A tryptophan, with its broad aromatic ring, sits on a strand near the end of the target, a cupin domain-containing protein from Bacteroidota. The binder is a 79-residue minibinder, varied step by step. All structures and binding outcomes here are computed predictions, not laboratory measurements.

Target sequence: MRNLFYLMCLLATFISSPLLAQDKPIFTKGEKSPNVHHFGNVWLTELNPSDSIFSYGTSVAIFDPNARLDWHIHPGGQILIITDGIGYYQEKGKPKKTVKKGEVVRCLPGVEHWHGAAQKTGVTYIATSPAEKGKTIWLKKVTDEEYDGGK

Starting binder, the initial running best: QELTLEEAEANLDRVMQSFYKKQDERRVAVGLPPLSASFKAFDYGGPGKNPEVDYPTEEEIAALEAAKKRRDEARARAQ

This is the structural model for those sequences.
Amino acid sequence: MRNLFYLMCLLATFISSPLLAQDKPIFTKGEKSPNVHHFGNVWLTELNPSDSIFSYGTSVAIFDPNARLDWHIHPGGQILIITDGIGYYQEKGKPKKTVKKGEVVRCLPGVEHWHGAAQKTGVTYIATSPAEKGKTIWLKKVTDEEYDGGK
Amino acid sequence: QELTLEEAEANLDRVMQSFYKKQDERRVAVGLPPLSASFKAFDYGGPGKNPEVDYPTEEEIAALEAAKKRRDEARARAQ
Repeated sequence: MRNLFYLMCLLATFISSPLLAQDKPIFTKGEKSPNVHHFGNVWLTELNPSDSIFSYGTSVAIFDPNARLDWHIHPGGQILIITDGIGYYQEKGKPKKTVKKGEVVRCLPGVEHWHGAAQKTGVTYIATSPAEKGKTIWLKKVTDEEYDGGK
Repeated sequence: QELTLEEAEANLDRVMQSFYKKQDERRVAVGLPPLSASFKAFDYGGPGKNPEVDYPTEEEIAALEAAKKRRDEARARAQ
């Protein structure tokens, strides 16, 4: 009777520990973004700053679930390479798009847009931005209606 | 007055540069560092909690929209 009880307890503890099988992310969180131009938490790592040799910078952004940037413009454009999770991308006047691991987002120069994480997952992307065309132009918060419905 | 594509693109660049200057001015006015002085290549604002300071006015947004419209029209004419 006592040995059977110990076996049942051991089986329960092994069954209740599925987290040990989860895949590890490629990137760890960097610095928490101090920026006010987003909803939710965003973490940033500068992988390679632009310089005289490479006129573009590369960085990693990690978004918590529901986190998203404001409506903005990249004057020189930006390429996002989705490395983990599920994100949203929307250009002004167009429907919201879902973007997944392995996809590439082309933030066209001068086009108003936003991007962020889906409701239940975060999103991680590598961003490449040219330095010479100027910095991001932040416009307005993304409303909950826009985020939820894409309208 | 119609602009050439080159003129419309230059005008749009000028309006976008005005956004950076005005944002820096609003930040300095409330004791925050300008973005131009403390920012790495990745363009994120400082730790401010003041949305009115960190966002363009409706007039600034309208000027940007007008400049973009002129550029788009000039692009269409240039084919």

Q: Is it correct to say that K68H, in binder helix 2, outperforms the running best?

A: No, it is predicted to underperform. Neither version has a reliable position on the target, so contacts cannot explain why.

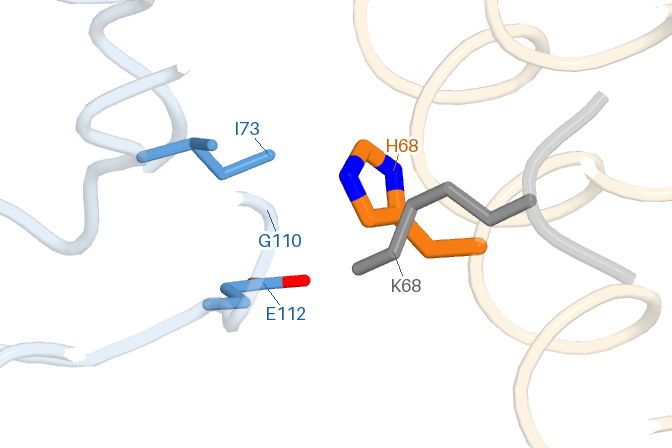
K68H near target I73, G110 and E112, with the old side chain gray, the new one orange and target residues blue. These views use one predicted model apiece and draw its polar contacts as dashes; the description keeps to bonds found in a majority of the models.

Q: If the binder loop variant K40R were built, would it beat the running best?

A: Probably not; it is expected to fall short. Arginine keeps the positive charge, but the placement of both designs is too uncertain to interpret.

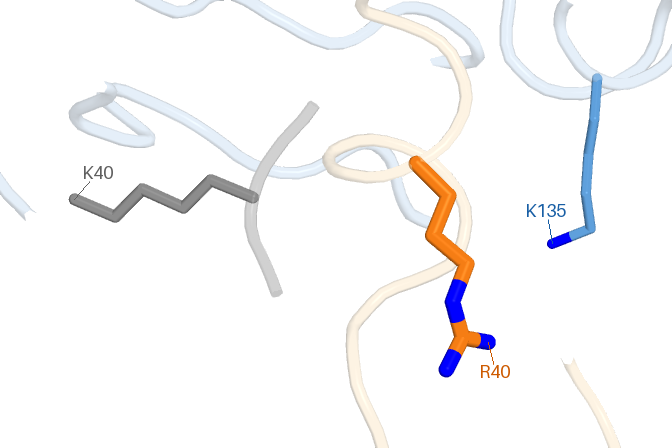
K40R near target K135, with the old binder laid onto the new pose.

Q: Is binding enhanced by F42I, in the binder's loop?

A: No, predicted binding is essentially unaltered. The binder has no settled position with either the ring or the branched side chain, and it keeps F42.

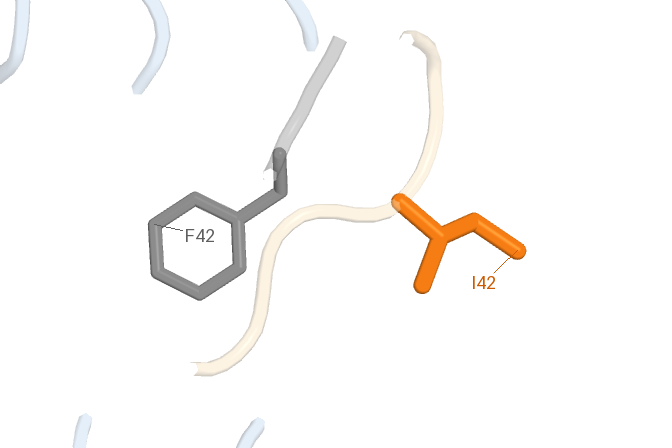
F42I, with the old binder laid onto the new pose and no target residue close enough to draw.

Q: How does the binder loop variant Y55K compare with the running best?

A: It is predicted to bind more weakly. A flexible, positive side chain replaces an aromatic one, with no trustworthy contacts to compare.

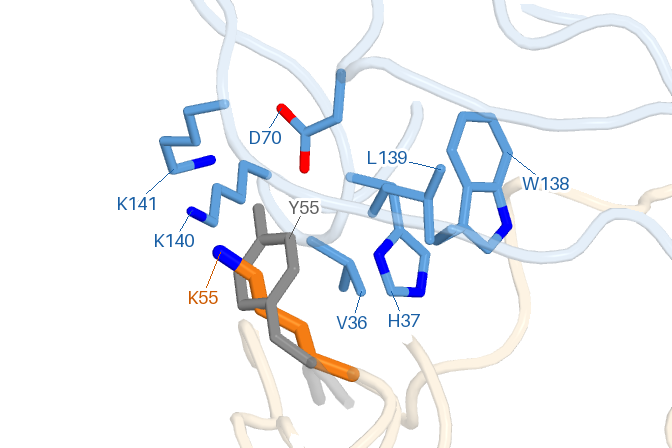
Y55K among target H37, D70, W138, L139 and K140.

Q: Would Y55S, at the same position, bind less well than the running best?

A: Yes, less well in the prediction. Serine offers a hydroxyl without the ring, hinting that the ring matters, though the binding geometry remains unresolved.

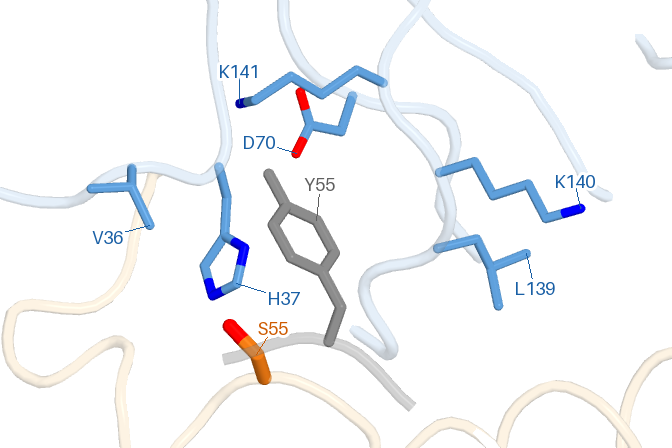
Y55S among target H37, D70, L139 and K140.

Q: Is it fair to say that Q23I in binder helix 1, with D43P in the loop, outperforms the running best?

A: No, the pair is predicted to underperform. Both substitutions remove polar groups, but neither is tested alone and there is no dependable structure to consult.

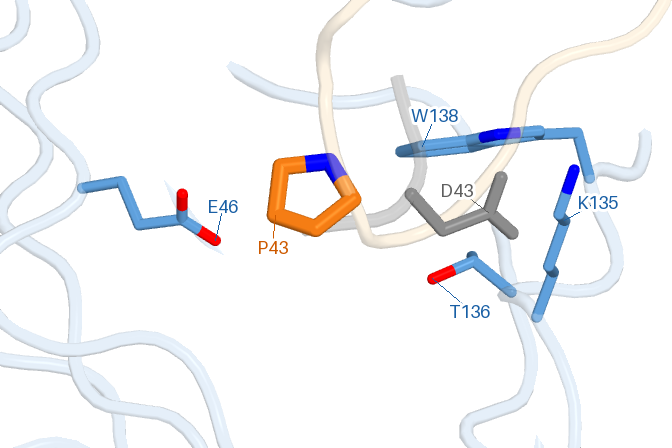
D43P near target E46, K135, T136 and W138.

Q: If a binder with loop substitutions S36K and P56W were built, would it beat the running best?

A: Probably not; its computed binding falls short. Both side chains grow, their effects cannot be separated, and their contacts are uncertain. The start remains the running best.

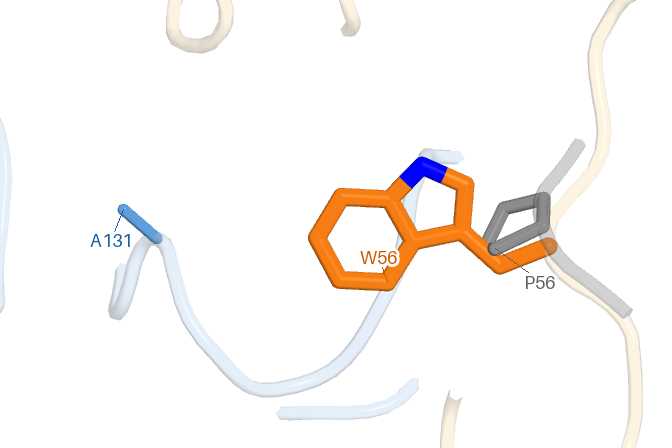
P56W near target A131, with the old binder laid onto the new pose.

Q: Does F39K, in the binder's loop, enhance binding?

A: Yes, predicted binding is enhanced, and F39K is carried forward. The binder now takes a credible position, yet its K39 only grazes target E46. Trading a hydrophobic ring for a charge may suit a largely exposed spot, but so slight a contact does not explain the gain.

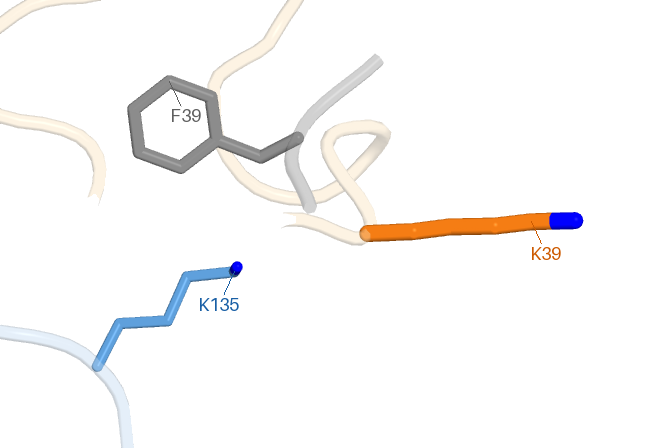
F39K near target K135.

Q: How does the binder loop variant P56A bind compared with the running best?

A: It is predicted to bind more tightly and becomes the running best. Proline rests against target W138 and L139, whereas alanine forms a backbone-to-backbone hydrogen bond with W138. Alanine has the backbone NH that proline lacks, which plausibly lets it pair with this strand.

The binder also shifts, so the gain may be shared. Its Y20 now meets target G134, and its D54 touches and hydrogen-bonds to target H37. Binder M16, F42 and Y44 lose contact with target I137, A127 and V42, respectively.

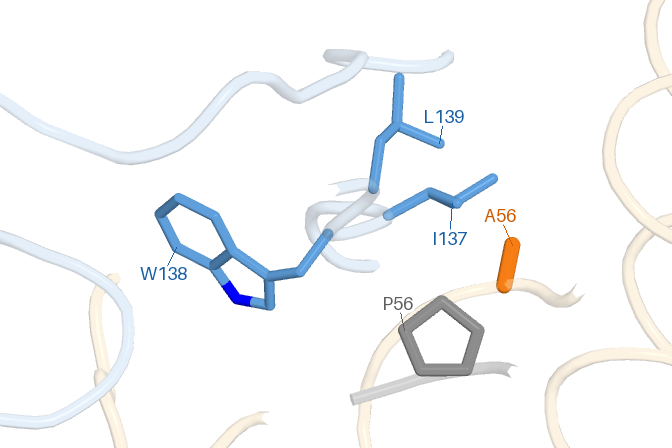
P56A beside target I137, W138 and L139.

Q: Would the binder loop variant Y44F bind less well than the running best?

A: Yes, it is expected to bind less well, so tyrosine stays. Phenylalanine keeps the contact with target W138 and adds one with target L44. The missing hydroxyl may matter, but the contacts do not show how.

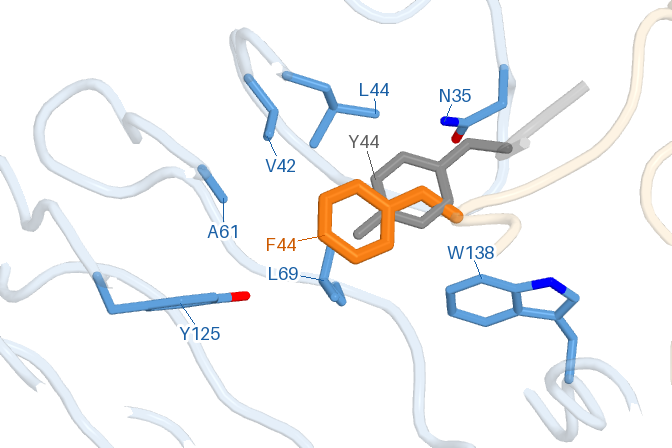
Y44F among target N35, L44, L69 and W138.

Q: Is it correct that Y20R, in binder helix 1, outperforms the running best?

A: No, it is predicted to underperform by a wide margin and is dropped. Tyrosine lies against target G134, K135 and I137 and hydrogen-bonds to the K135 backbone. Arginine keeps only the K135 interactions. A salt bridge appears between binder D13 and target K133, but apparently cannot make up for the lost nonpolar packing.

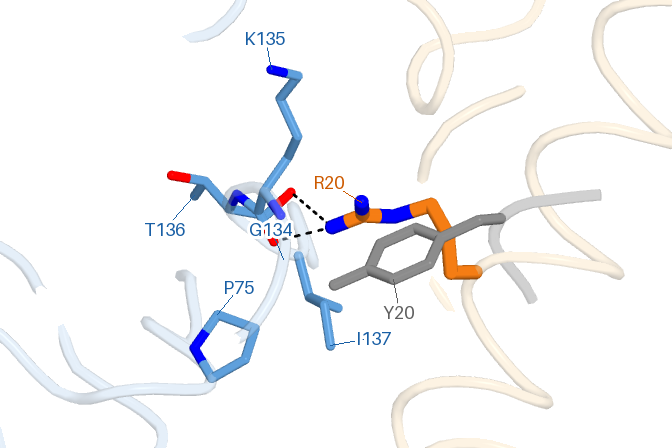
Y20R beside target P75, G134, K135, T136 and I137.

Q: If K40R were built into the loop of the present running best, would it bind better?

A: Probably not; it is predicted to fall far short, so lysine stays. Binder K40 forms a salt bridge with target E31, while the arginine variant cannot be placed reliably. Since arginine loses in both backgrounds, lysine's size or shape probably matters along with its charge.

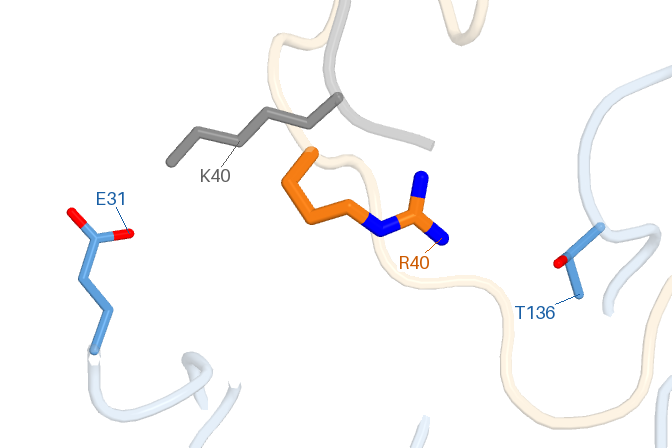
K40R near target E31 and T136, with the variant laid onto the earlier design's pose.

Q: Is binding enhanced by Y55E, in the binder's loop?

A: No, predicted binding is greatly diminished, and tyrosine is kept. It nestles among target H37, D70, W138, L139 and K140 and hydrogen-bonds to D70. With glutamate, the binder has no clear position. Repulsion from target D70 may contribute, but lysine and serine also lose here, suggesting that the missing ring is the common cost.

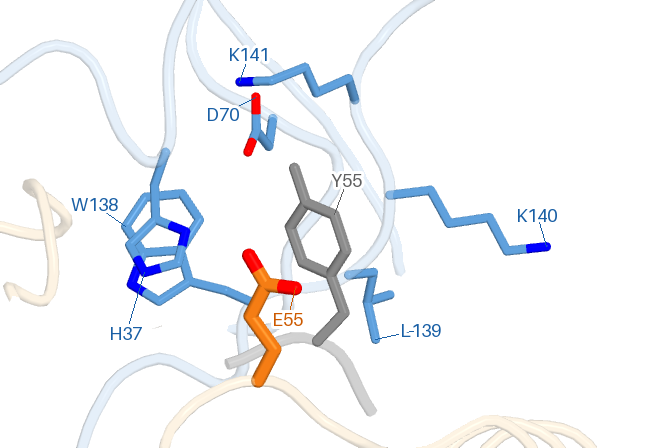
Y55E among target H37, D70, W138, L139 and K140.

Q: How does F19V, in binder helix 1, compare with the running best?

A: It binds more tightly in the prediction and is carried forward. Both side chains touch target I137. Elsewhere, binder D13 gains a salt bridge with target K133 and binder M16 reaches target P109 and G110, while binder L64 and K68 part from target I137 and G110, respectively. The smaller valine may let the helix settle more comfortably.

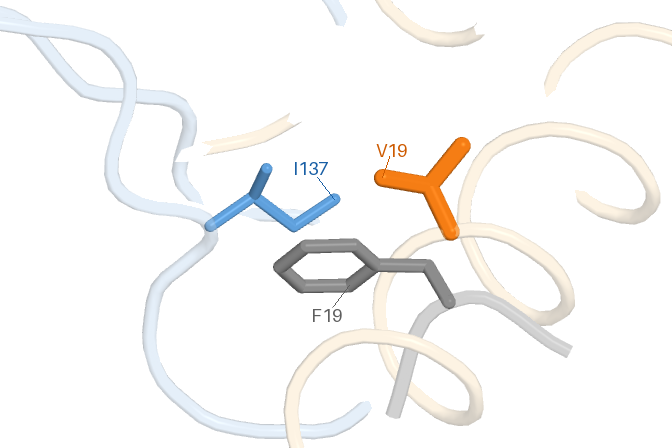
F19V beside target I137.

Q: Would a binder with Y20L in helix 1 and E65R in helix 2 bind less well than the running best?

A: No, it is expected to bind better, and both substitutions are kept. Leucine gives up tyrosine's hydrogen bond to the target K135 backbone and its contact with target T136. It still covers target G134, K135 and I137 and adds P75, a patch that suits a nonpolar side chain.

At binder position 65, glutamate pairs with target K92 but presses against the like-charged target E112. Arginine reverses this, forming a salt bridge with E112 while lying near the positive K92. Binder L64 also regains target I137, while binder M16 leaves target P109 and G110, and binder A41 leaves target G57. Neither substitution can be credited alone.

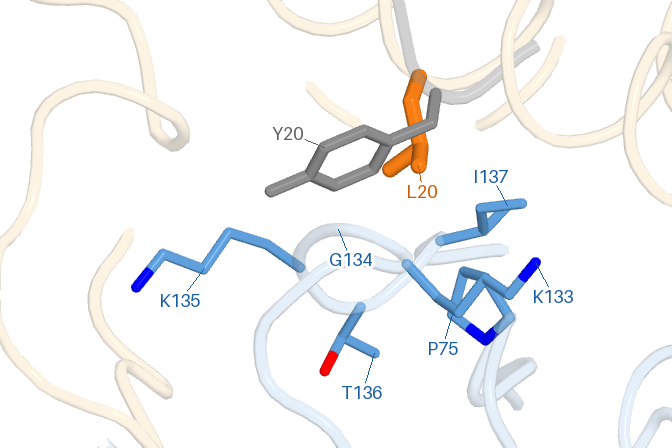
Y20L beside target P75, G134, K135, T136 and I137.

Q: Is it accurate to say that A56L, in the binder's loop, outperforms the running best?

A: No, it is predicted to underperform, so alanine stays. Leucine preserves the backbone hydrogen bond with target W138 and adds packing against target I137 and L139. However, binder Q23 loses its hydrogen bonds to the backbone of target T136 and W138, and binder L64 loses target I137. Extra bulk here seems to displace more useful interactions.

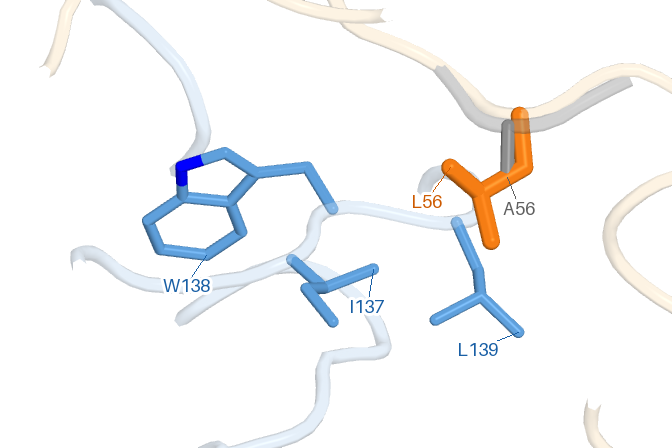
A56L beside target I137, W138 and L139.

Q: If Q23S were built into binder helix 1, would it beat the running best?

A: Probably not; its computed binding falls far short, and glutamine is retained. Glutamine hydrogen-bonds to the backbone of target T136 and W138, whereas the serine variant finds no dependable placement. Serine is probably too short to bridge them. Isoleucine, tried earlier alongside D43P, has no side-chain groups for such bonds.

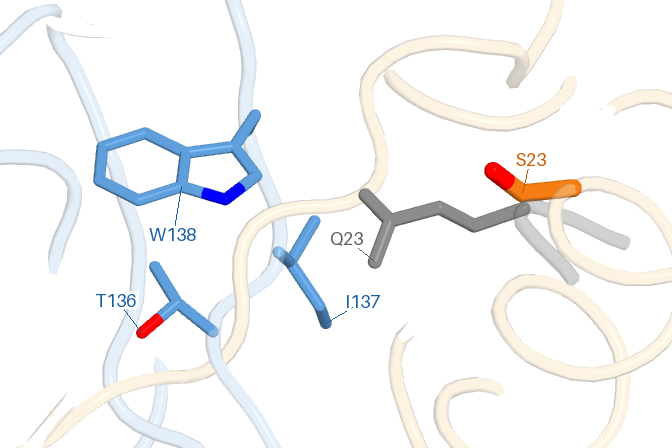
Q23S near target T136, I137 and W138, with the variant laid onto the earlier design's pose.

The best design overall carries F19V, Y20L, F39K, P56A and E65R. It is predicted to bind far better than the start, with a confidently modelled interface.

Its sequence: QELTLEEAEANLDRVMQSVLKKQDERRVAVGLPPLSASKKAFDYGGPGKNPEVDYATEEEIAALRAAKKRRDEARARAQ

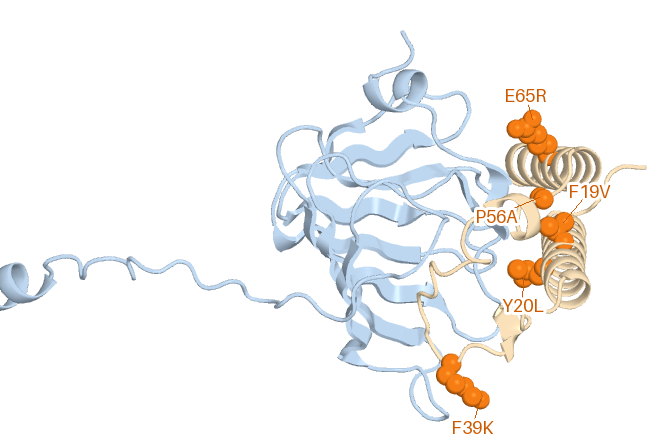
The whole final complex, with the target pale blue, the binder pale orange and side chains that differ from the start as orange spheres.

The predictions favor a binder that engages both the backbone and the side chains of the target from K133 to K140. For the backbone, they favor glutamine at binder position 23, reaching target T136 and W138, and a small residue with a free NH, such as alanine, at 56. Around target I137, they favor the moderately sized nonpolar side chains of binder M16, V19, L20 and L64. Target W138 is best served by tyrosines at binder positions 44 and 55, the latter also hydrogen-bonding to target D70.

Salt bridges complete the modelled interface, joining binder K40, D13 and R65 to target E31, K133 and E112, respectively, although D13 is never varied and R65 is tested only with L20. Lysine is also preferred to phenylalanine at binder position 39. In the binder, the predictions argue against arginine at 20 or 40, proline or leucine at 56, shortening Q23, removing the hydroxyl of Y44 and giving up the ring of Y55.